# Varying a minibinder against a Myxococcia DUF892 family protein

The target was a DUF892 family protein from Myxococcia, possibly a single domain of it.

Target sequence: MRKLAEKNVGRVIDLLNERLAFERTGVRLYDKMILRMRLLEDAQVERMIPKMQRYRDEEKEHEEWLEDQIRELRGDDHLPTEKSVLVLAETQGIERVIARDPRLPHDFHALLAAELADTAGWDILVRLADAFGDRVASKEFKQRLREEREHLSFVRRTVERYLKEQLTQPPSP

Starting binder sequence: MRRREAERLYRLIERLERIFREFLEELKRNGGSSEDARYERDIFEDEFEFILARFRRYRIDYSRFHRTLRSMERELERKFR

In silico complex, binder last:
Amino acid sequence: MRKLAEKNVGRVIDLLNERLAFERTGVRLYDKMILRMRLLEDAQVERMIPKMQRYRDEEKEHEEWLEDQIRELRGDDHLPTEKSVLVLAETQGIERVIARDPRLPHDFHALLAAELADTAGWDILVRLADAFGDRVASKEFKQRLREEREHLSFVRRTVERYLKEQLTQPPSP
Amino acid sequence: MRRREAERLYRLIERLERIFREFLEELKRNGGSSEDARYERDIFEDEFEFILARFRRYRIDYSRFHRTLRSMERELERKFR
Repeated sequence: MRKLAEKNVGRVIDLLNERLAFERTGVRLYDKMILRMRLLEDAQVERMIPKMQRYRDEEKEHEEWLEDQIRELRGDDHLPTEKSVLVLAETQGIERVIARDPRLPHDFHALLAAELADTAGWDILVRLADAFGDRVASKEFKQRLREEREHLSFVRRTVERYLKEQLTQPPSP
Repeated sequence: MRRREAERLYRLIERLERIFREFLEELKRNGGSSEDARYERDIFEDEFEFILARFRRYRIDYSRFHRTLRSMERELERKFR
């Protein structure tokens, strides 16, 4: 991350802290949804749990990697920045939707919003690393962007599948 | 209150408690910290409260649910002092 942080390490730490706040929220969202999925005792839902767990573990690795990068830049990975406070406010809105609506398809709609925002954030980091010629940072960000894009693809397909089922099922009596 | 709804609620609470105890055992075996255990306790408490909120309209013995929550907390404290 040497070239990206060369001129203003503090701003890079702020960007990484913003990403870290998203990743921490993502881990919590996945954990809440996995618990709900286990409680349903539904074979179709249970088949999704291994993939949900894998994506949760990938979000956790992103969190840990960001903490390490911030520490190497001599930042504090626990102090909120102005941007991380804004991310927290946005994710609290998503968490309120999940708490309010018990239905799993609505949980996946909320998760889709979180994954869209998180994927966009990683894409911006890749673009910044490329603009500053930081090949090492670009490679590390691209790896995690690829994982986030896989999460997004799965969540979007799951939302679409639930919507298709709702549109083709007759109303319950 | 319908008997089938109460039975479903009680089974749901039993599943939640079982999953929590299994998680605590696995966390302990893997060398997890008290911080890890408290993180998961918070996840389970949120879901427990969510379940209670859904069924508050029914005339159900809420003392059983509160005892379950206290039992889960005591188990955490014993394993992760």

Every structure and every effect on binding described here was predicted by computation, not measured.

## Variant 1

The starting binder served as the first template, the design to be modified and compared against. It received I to Q at position 19 and F to T at position 50. I19 had rested against target R38 and L39, and F50 against target A99, D101 and P102.

Predicted affinity decreased sharply, so the template was kept. The variant could not be placed reliably on the target. Both substitutions made a hydrophobic contact more polar, and either may have been responsible.

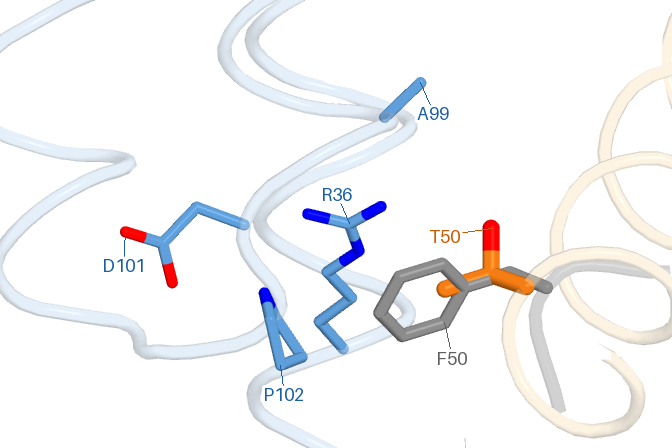
F to T at position 50, overlaid on the template's pose near target R36, A99, D101 and P102, with the old side chain gray, the new one orange and target residues blue. Dashes in these pictures mark polar contacts in a single prediction; the text counts only contacts that most of the models share.

## Variant 2

This variant combined L to K at position 16, E to K at position 47 and R to K at position 54. L16 and E47 had both touched target L35 and L39, E47 also formed a salt bridge with target R36, and R54 met target P102.

A large decrease in predicted affinity ruled it out. No dependable binding arrangement emerged. Plausibly, K16 brought charge into a hydrophobic patch while K47 repelled target R36.

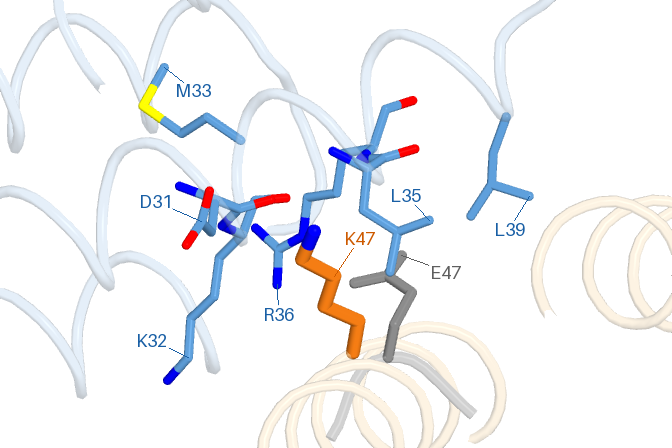
E to K at position 47, overlaid on the template's pose near target K32, L35, R36 and L39.

## Variant 3

The substitutions were Y to W at position 39 and D to M at position 46, both in the binder's second helix. Y39 had lain against target D31 and hydrogen-bonded to it, while D46 formed a salt bridge with target K32.

Predicted affinity decreased steeply, and neither was kept. W39 retained the hydrogen bond but leaned on target V27 and R28 instead. M46 touched target K32 without being able to pair with its charge. The lost salt bridge or the bulkier ring could explain the result.

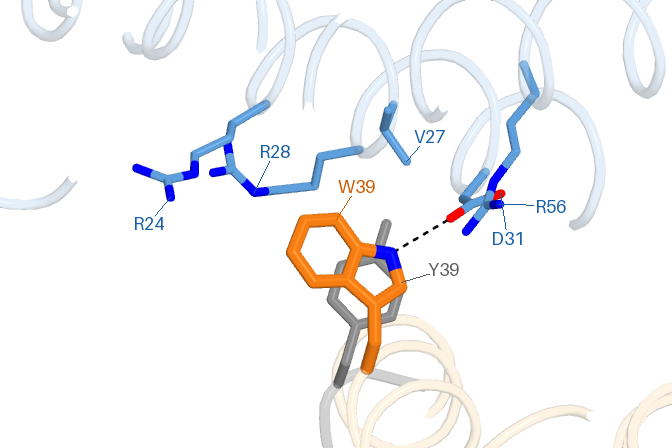
Y to W at position 39, with target V27, R28 and D31.

## Variant 4

Here R to K at position 15 accompanied N to K at position 30 and F to V at position 50. R15 had formed a salt bridge with target E41 and a hydrogen bond to the backbone of target L39. N30 had no lasting contact, and F50 touched target A99, D101 and P102.

Predicted affinity was essentially unchanged, and the template stayed. K15 reproduced the arginine's interactions, and V50 still reached target A99 and P102. A large aromatic ring therefore seemed unnecessary at position 50.

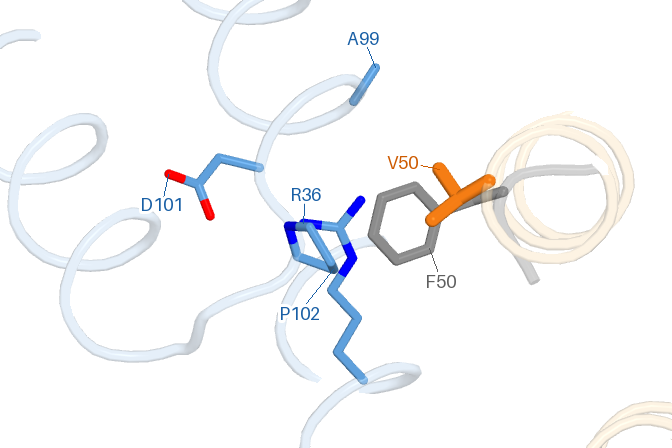
F to V at position 50, with target R36, A99, D101 and P102.

## Variant 5

L to Q at position 16 was paired with F to H at position 44. The original residues met target L35 from different helices, and L16 also touched target L39.

The pair was discarded after a large decrease in predicted affinity. The binder's placement became uncertain, perhaps because polar side chains cover the target's leucines poorly.

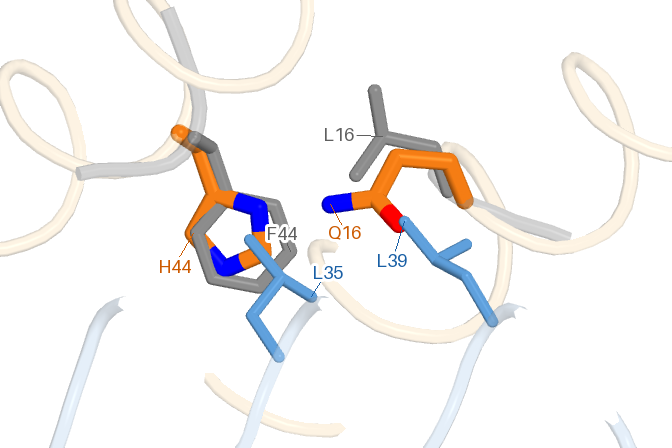
L to Q at position 16 and F to H at position 44, overlaid on the template's pose near target L35 and L39.

## Variant 6

This variant carried R to N at position 18, E to Q at position 47 and R to W at position 54. R18 and E47 had formed salt bridges with target E41 and R36, respectively, and R54 lay against target P102.

Predicted affinity decreased, leaving the template in place. The binder shifted, and neither N18 nor W54 held a contact. Q47 touched target L35 and hydrogen-bonded to target R36, but a neutral amide probably replaced the charge pair only in part.

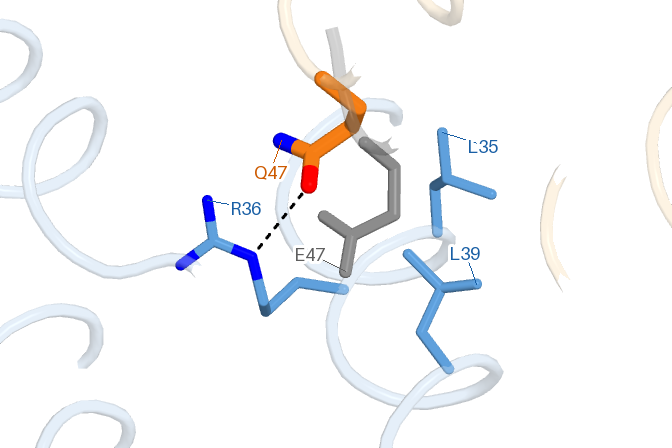
E to Q at position 47, with target L35, R36 and L39.

## Variant 7

The substitutions were L to I at position 16, E to I at position 40 and E to K at position 47. L16 had touched target L35 and L39, E40 sat near the like charge of target D31, and E47 paired with target R36.

The result was a steep decrease in predicted affinity, and nothing was retained. No trustworthy placement was found. As in variant 2, a lysine facing target R36 was a likely culprit, and any benefit from removing the charge at position 40 could not be judged.

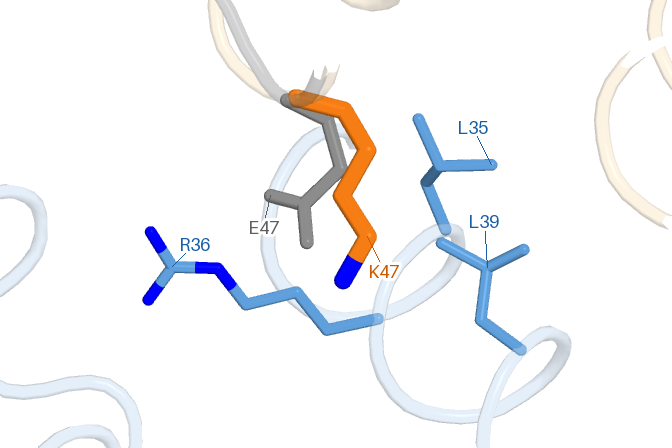
E to K at position 47, overlaid on the template's pose near target L35, R36 and L39.

## Variant 8

L to P at position 16 came with I to L at position 43. L16 had covered target L35 and L39, while I43 lay against target R28, D31 and K32.

Predicted affinity decreased, and the variant was set aside. P16 no longer reached target L35, nor L43 target R28. Binder L12 also lost target L39, and binder E47 lost target L35. Proline tends to distort helices, which may have loosened this region.

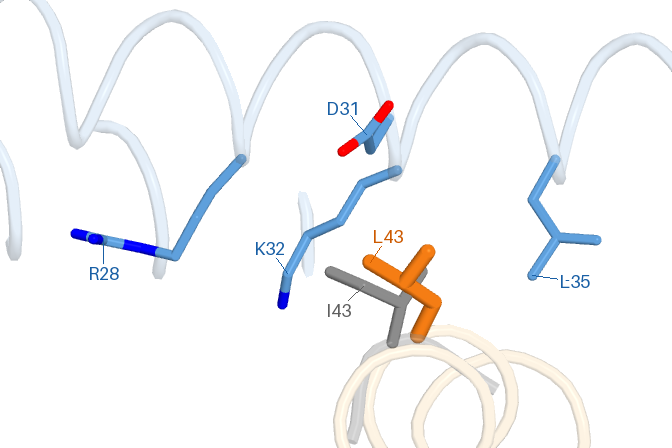
I to L at position 43, with target R28, D31, K32 and L35.

## Variant 9

This variant joined R to F at position 15, I to Y at position 43 and E to A at position 47. R15 had paired with target E41 and E47 with target R36, while I43 touched target R28, D31 and K32.

With predicted affinity greatly decreased, the template stood. The binder sat differently: F15 met target I34, L35 and R38, and A47 met target L35. Y43 touched target K32, L35 and A99 and hydrogen-bonded to the K32 backbone. These contacts apparently could not compensate for the lost salt bridges.

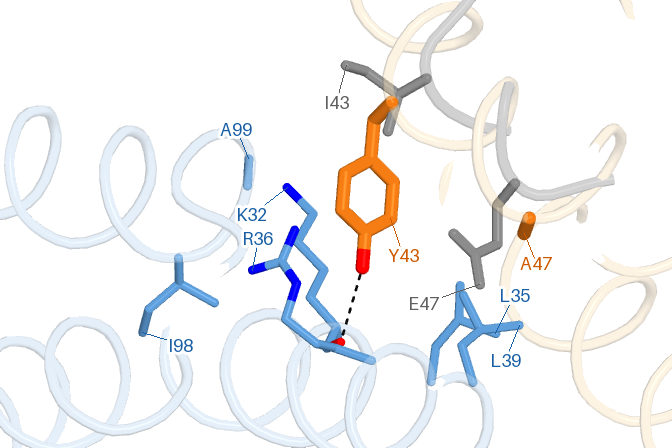
I to Y at position 43 and E to A at position 47, with the template overlaid on the new pose near target K32, L35, R36 and A99.

## Variant 10

L to R at position 12 was combined with S to T at position 33. L12, in the first helix, had rested on target L39, while S33 lay in a loop with no lasting target contact.

Predicted affinity increased, and this variant became the template. R12 only grazed target L39, and T33 stayed out of contact. Binder E47 kept its salt bridge to target R36 but fitted less closely against it, and binder F50 lost target A99. The contacts did not explain the gain.

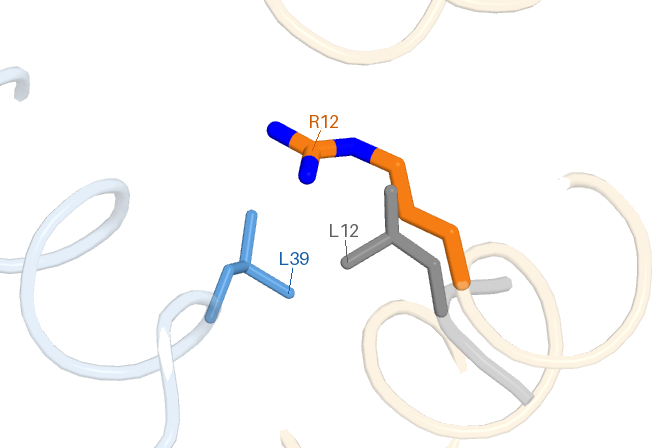
L to R at position 12, with target L39.

## Variant 11

The new template received R to Y at position 15, F to D at position 23 and D to E at position 46. R15 had engaged target L39 and E41, and F23 touched target R38. D46 paired with target K32 and touched target A99.

Predicted affinity decreased sharply, and the substitutions were dropped. The binder had no reliable placement. Losing the positive charge at position 15 or the hydrophobic ring at position 23 may have mattered more than lengthening the acid at position 46.

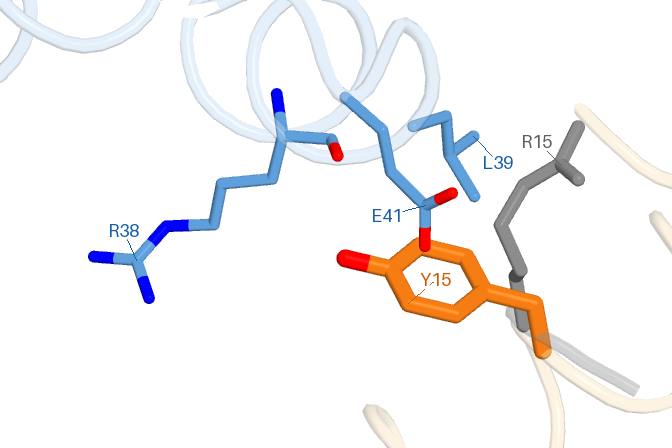
R to Y at position 15, overlaid on the template's pose near target R38, L39 and E41.

## Variant 12

L to Q at position 16 was tried with F to K at position 44. Both original side chains had contacted target L35, with L16 also reaching target L39.

A large decrease in predicted affinity left the template unchanged. The binding arrangement was again uncertain. Like variant 5, this suggested that the target's leucines need hydrophobic partners, although Q16 in both variants obscured the role of position 44.

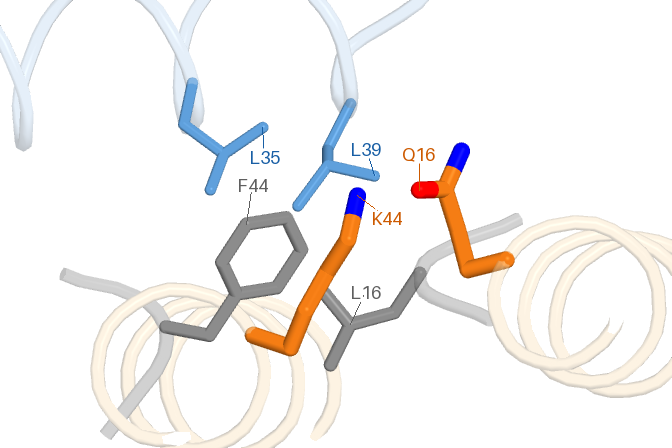
L to Q at position 16 and F to K at position 44, with target L35 and L39.

## Variant 13

The substitutions were I to V at position 19 and I to W at position 43. I19 had touched target R38 and L39, and I43 target D31 and K32.

Predicted affinity decreased greatly, so neither went forward. The binder docked differently, with V19 on target L35 and W43 among target K32, R36, I98 and A99. A large ring at position 43 had also accompanied rearrangement in variant 9, suggesting limited room there.

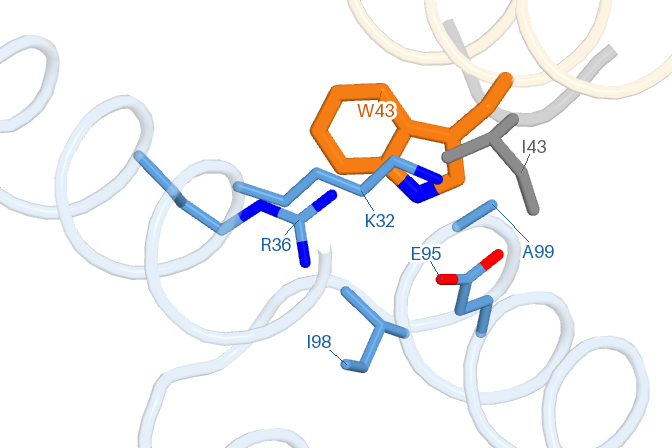
I to W at position 43, with the template overlaid on the new pose near target K32, R36, I98 and A99.

## Variant 14

This variant combined I to L at position 19, E to Y at position 47 and F to L at position 50. I19 had met target R38 and L39, and F50 target P102. E47 touched target L35 and L39 and paired with target R36.

The combination brought a steep decrease in predicted affinity and was not kept. L19 preserved its position's contacts, and L50 moved to target A99 and R100. Y47 touched target R36 and L39 without a salt bridge, a plausible cause of the decrease. Binder R15 also lost its backbone hydrogen bond, and binder R18 its salt bridge to target E41.

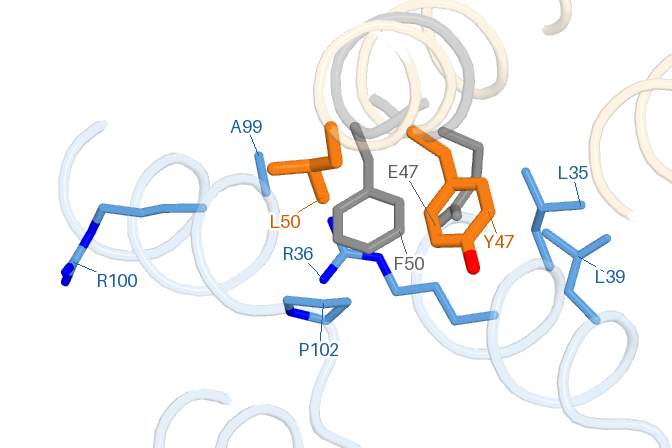
E to Y at position 47 and F to L at position 50, with target R36, L39, A99, R100 and P102.

## Variant 15

Here I to L at position 19 accompanied F to V at position 50 and R to Q at position 54. I19 had touched target R38 and L39 and F50 target P102, while R54 had no lasting contact in this template.

Predicted affinity increased, making this the new template. L19 met target L39, and both V50 and Q54 lay against target P102. Binder R15 settled against target L39 and moved its backbone hydrogen bond to target R38. A better fit around target L39 and P102 may have outweighed the costs: binder R18 lost its salt bridge, D46 fitted less closely against target K32, and E40 approached target D31. No single substitution could be credited.

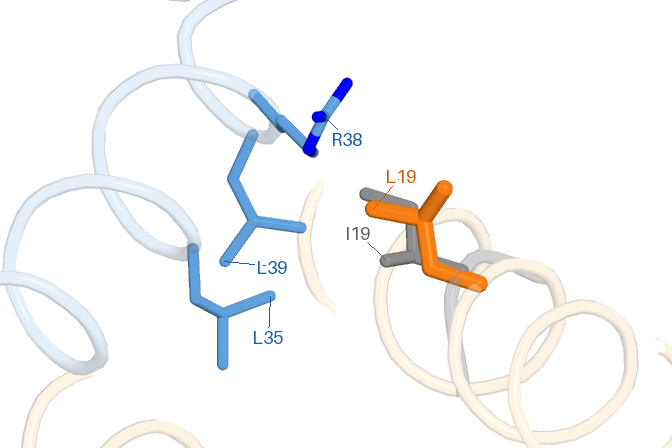
I to L at position 19, with target L35, R38 and L39.

## Variant 16

The substitutions were R to F at position 41, E to R at position 73 and R to G at position 81. The original residues lay in the second helix, the third helix and the chain's end, and none had steadily touched the target.

Predicted affinity stayed about level, and the template was retained. The new residues also made no lasting contacts, which probably explained the indifference.

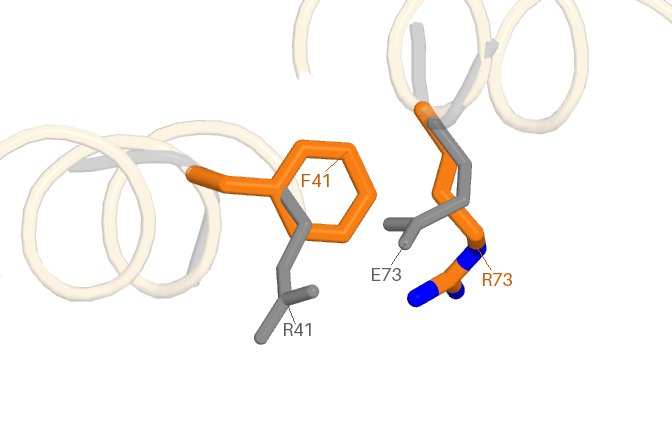
R to F at position 41 and E to R at position 73, with no target residue close enough to draw.

## What the predictions favor

Variant 15 was the best design overall, with higher predicted affinity than the start and a confidently modelled interface. It carried R12 and T33 from variant 10, together with L19, V50 and Q54.

Final binder sequence: MRRREAERLYRRIERLERLFREFLEELKRNGGTSEDARYERDIFEDEFEVILAQFRRYRIDYSRFHRTLRSMERELERKFR

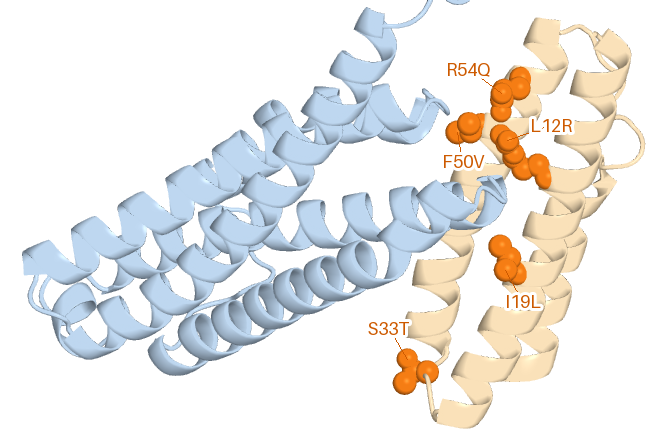
The whole final complex, with the target pale blue, the binder pale orange and side chains that differ from the start as orange spheres.

Because substitutions always came in groups, the preferences at single positions are inferences. The predictions favor hydrophobic cover for target L35 and L39, supplied by binder L16, L19, I43 and F44. Around that patch, they favor acids at binder positions 46 and 47 facing target K32 and R36, Y at position 39 hydrogen-bonding to target D31, and R or K at position 15 near target E41. Beside target P102, binder V50 suffices and pairs well with Q54. Binder R12, against target L39, belongs to a favored pair of substitutions whose benefit is unexplained.

The predictions disfavor polar replacements in the hydrophobic patch, proline at position 16, large rings at positions 15 and 43, and loss of the acid at position 46. Most consistently, every variant that removed or reversed the negative charge at position 47 had decreased predicted affinity.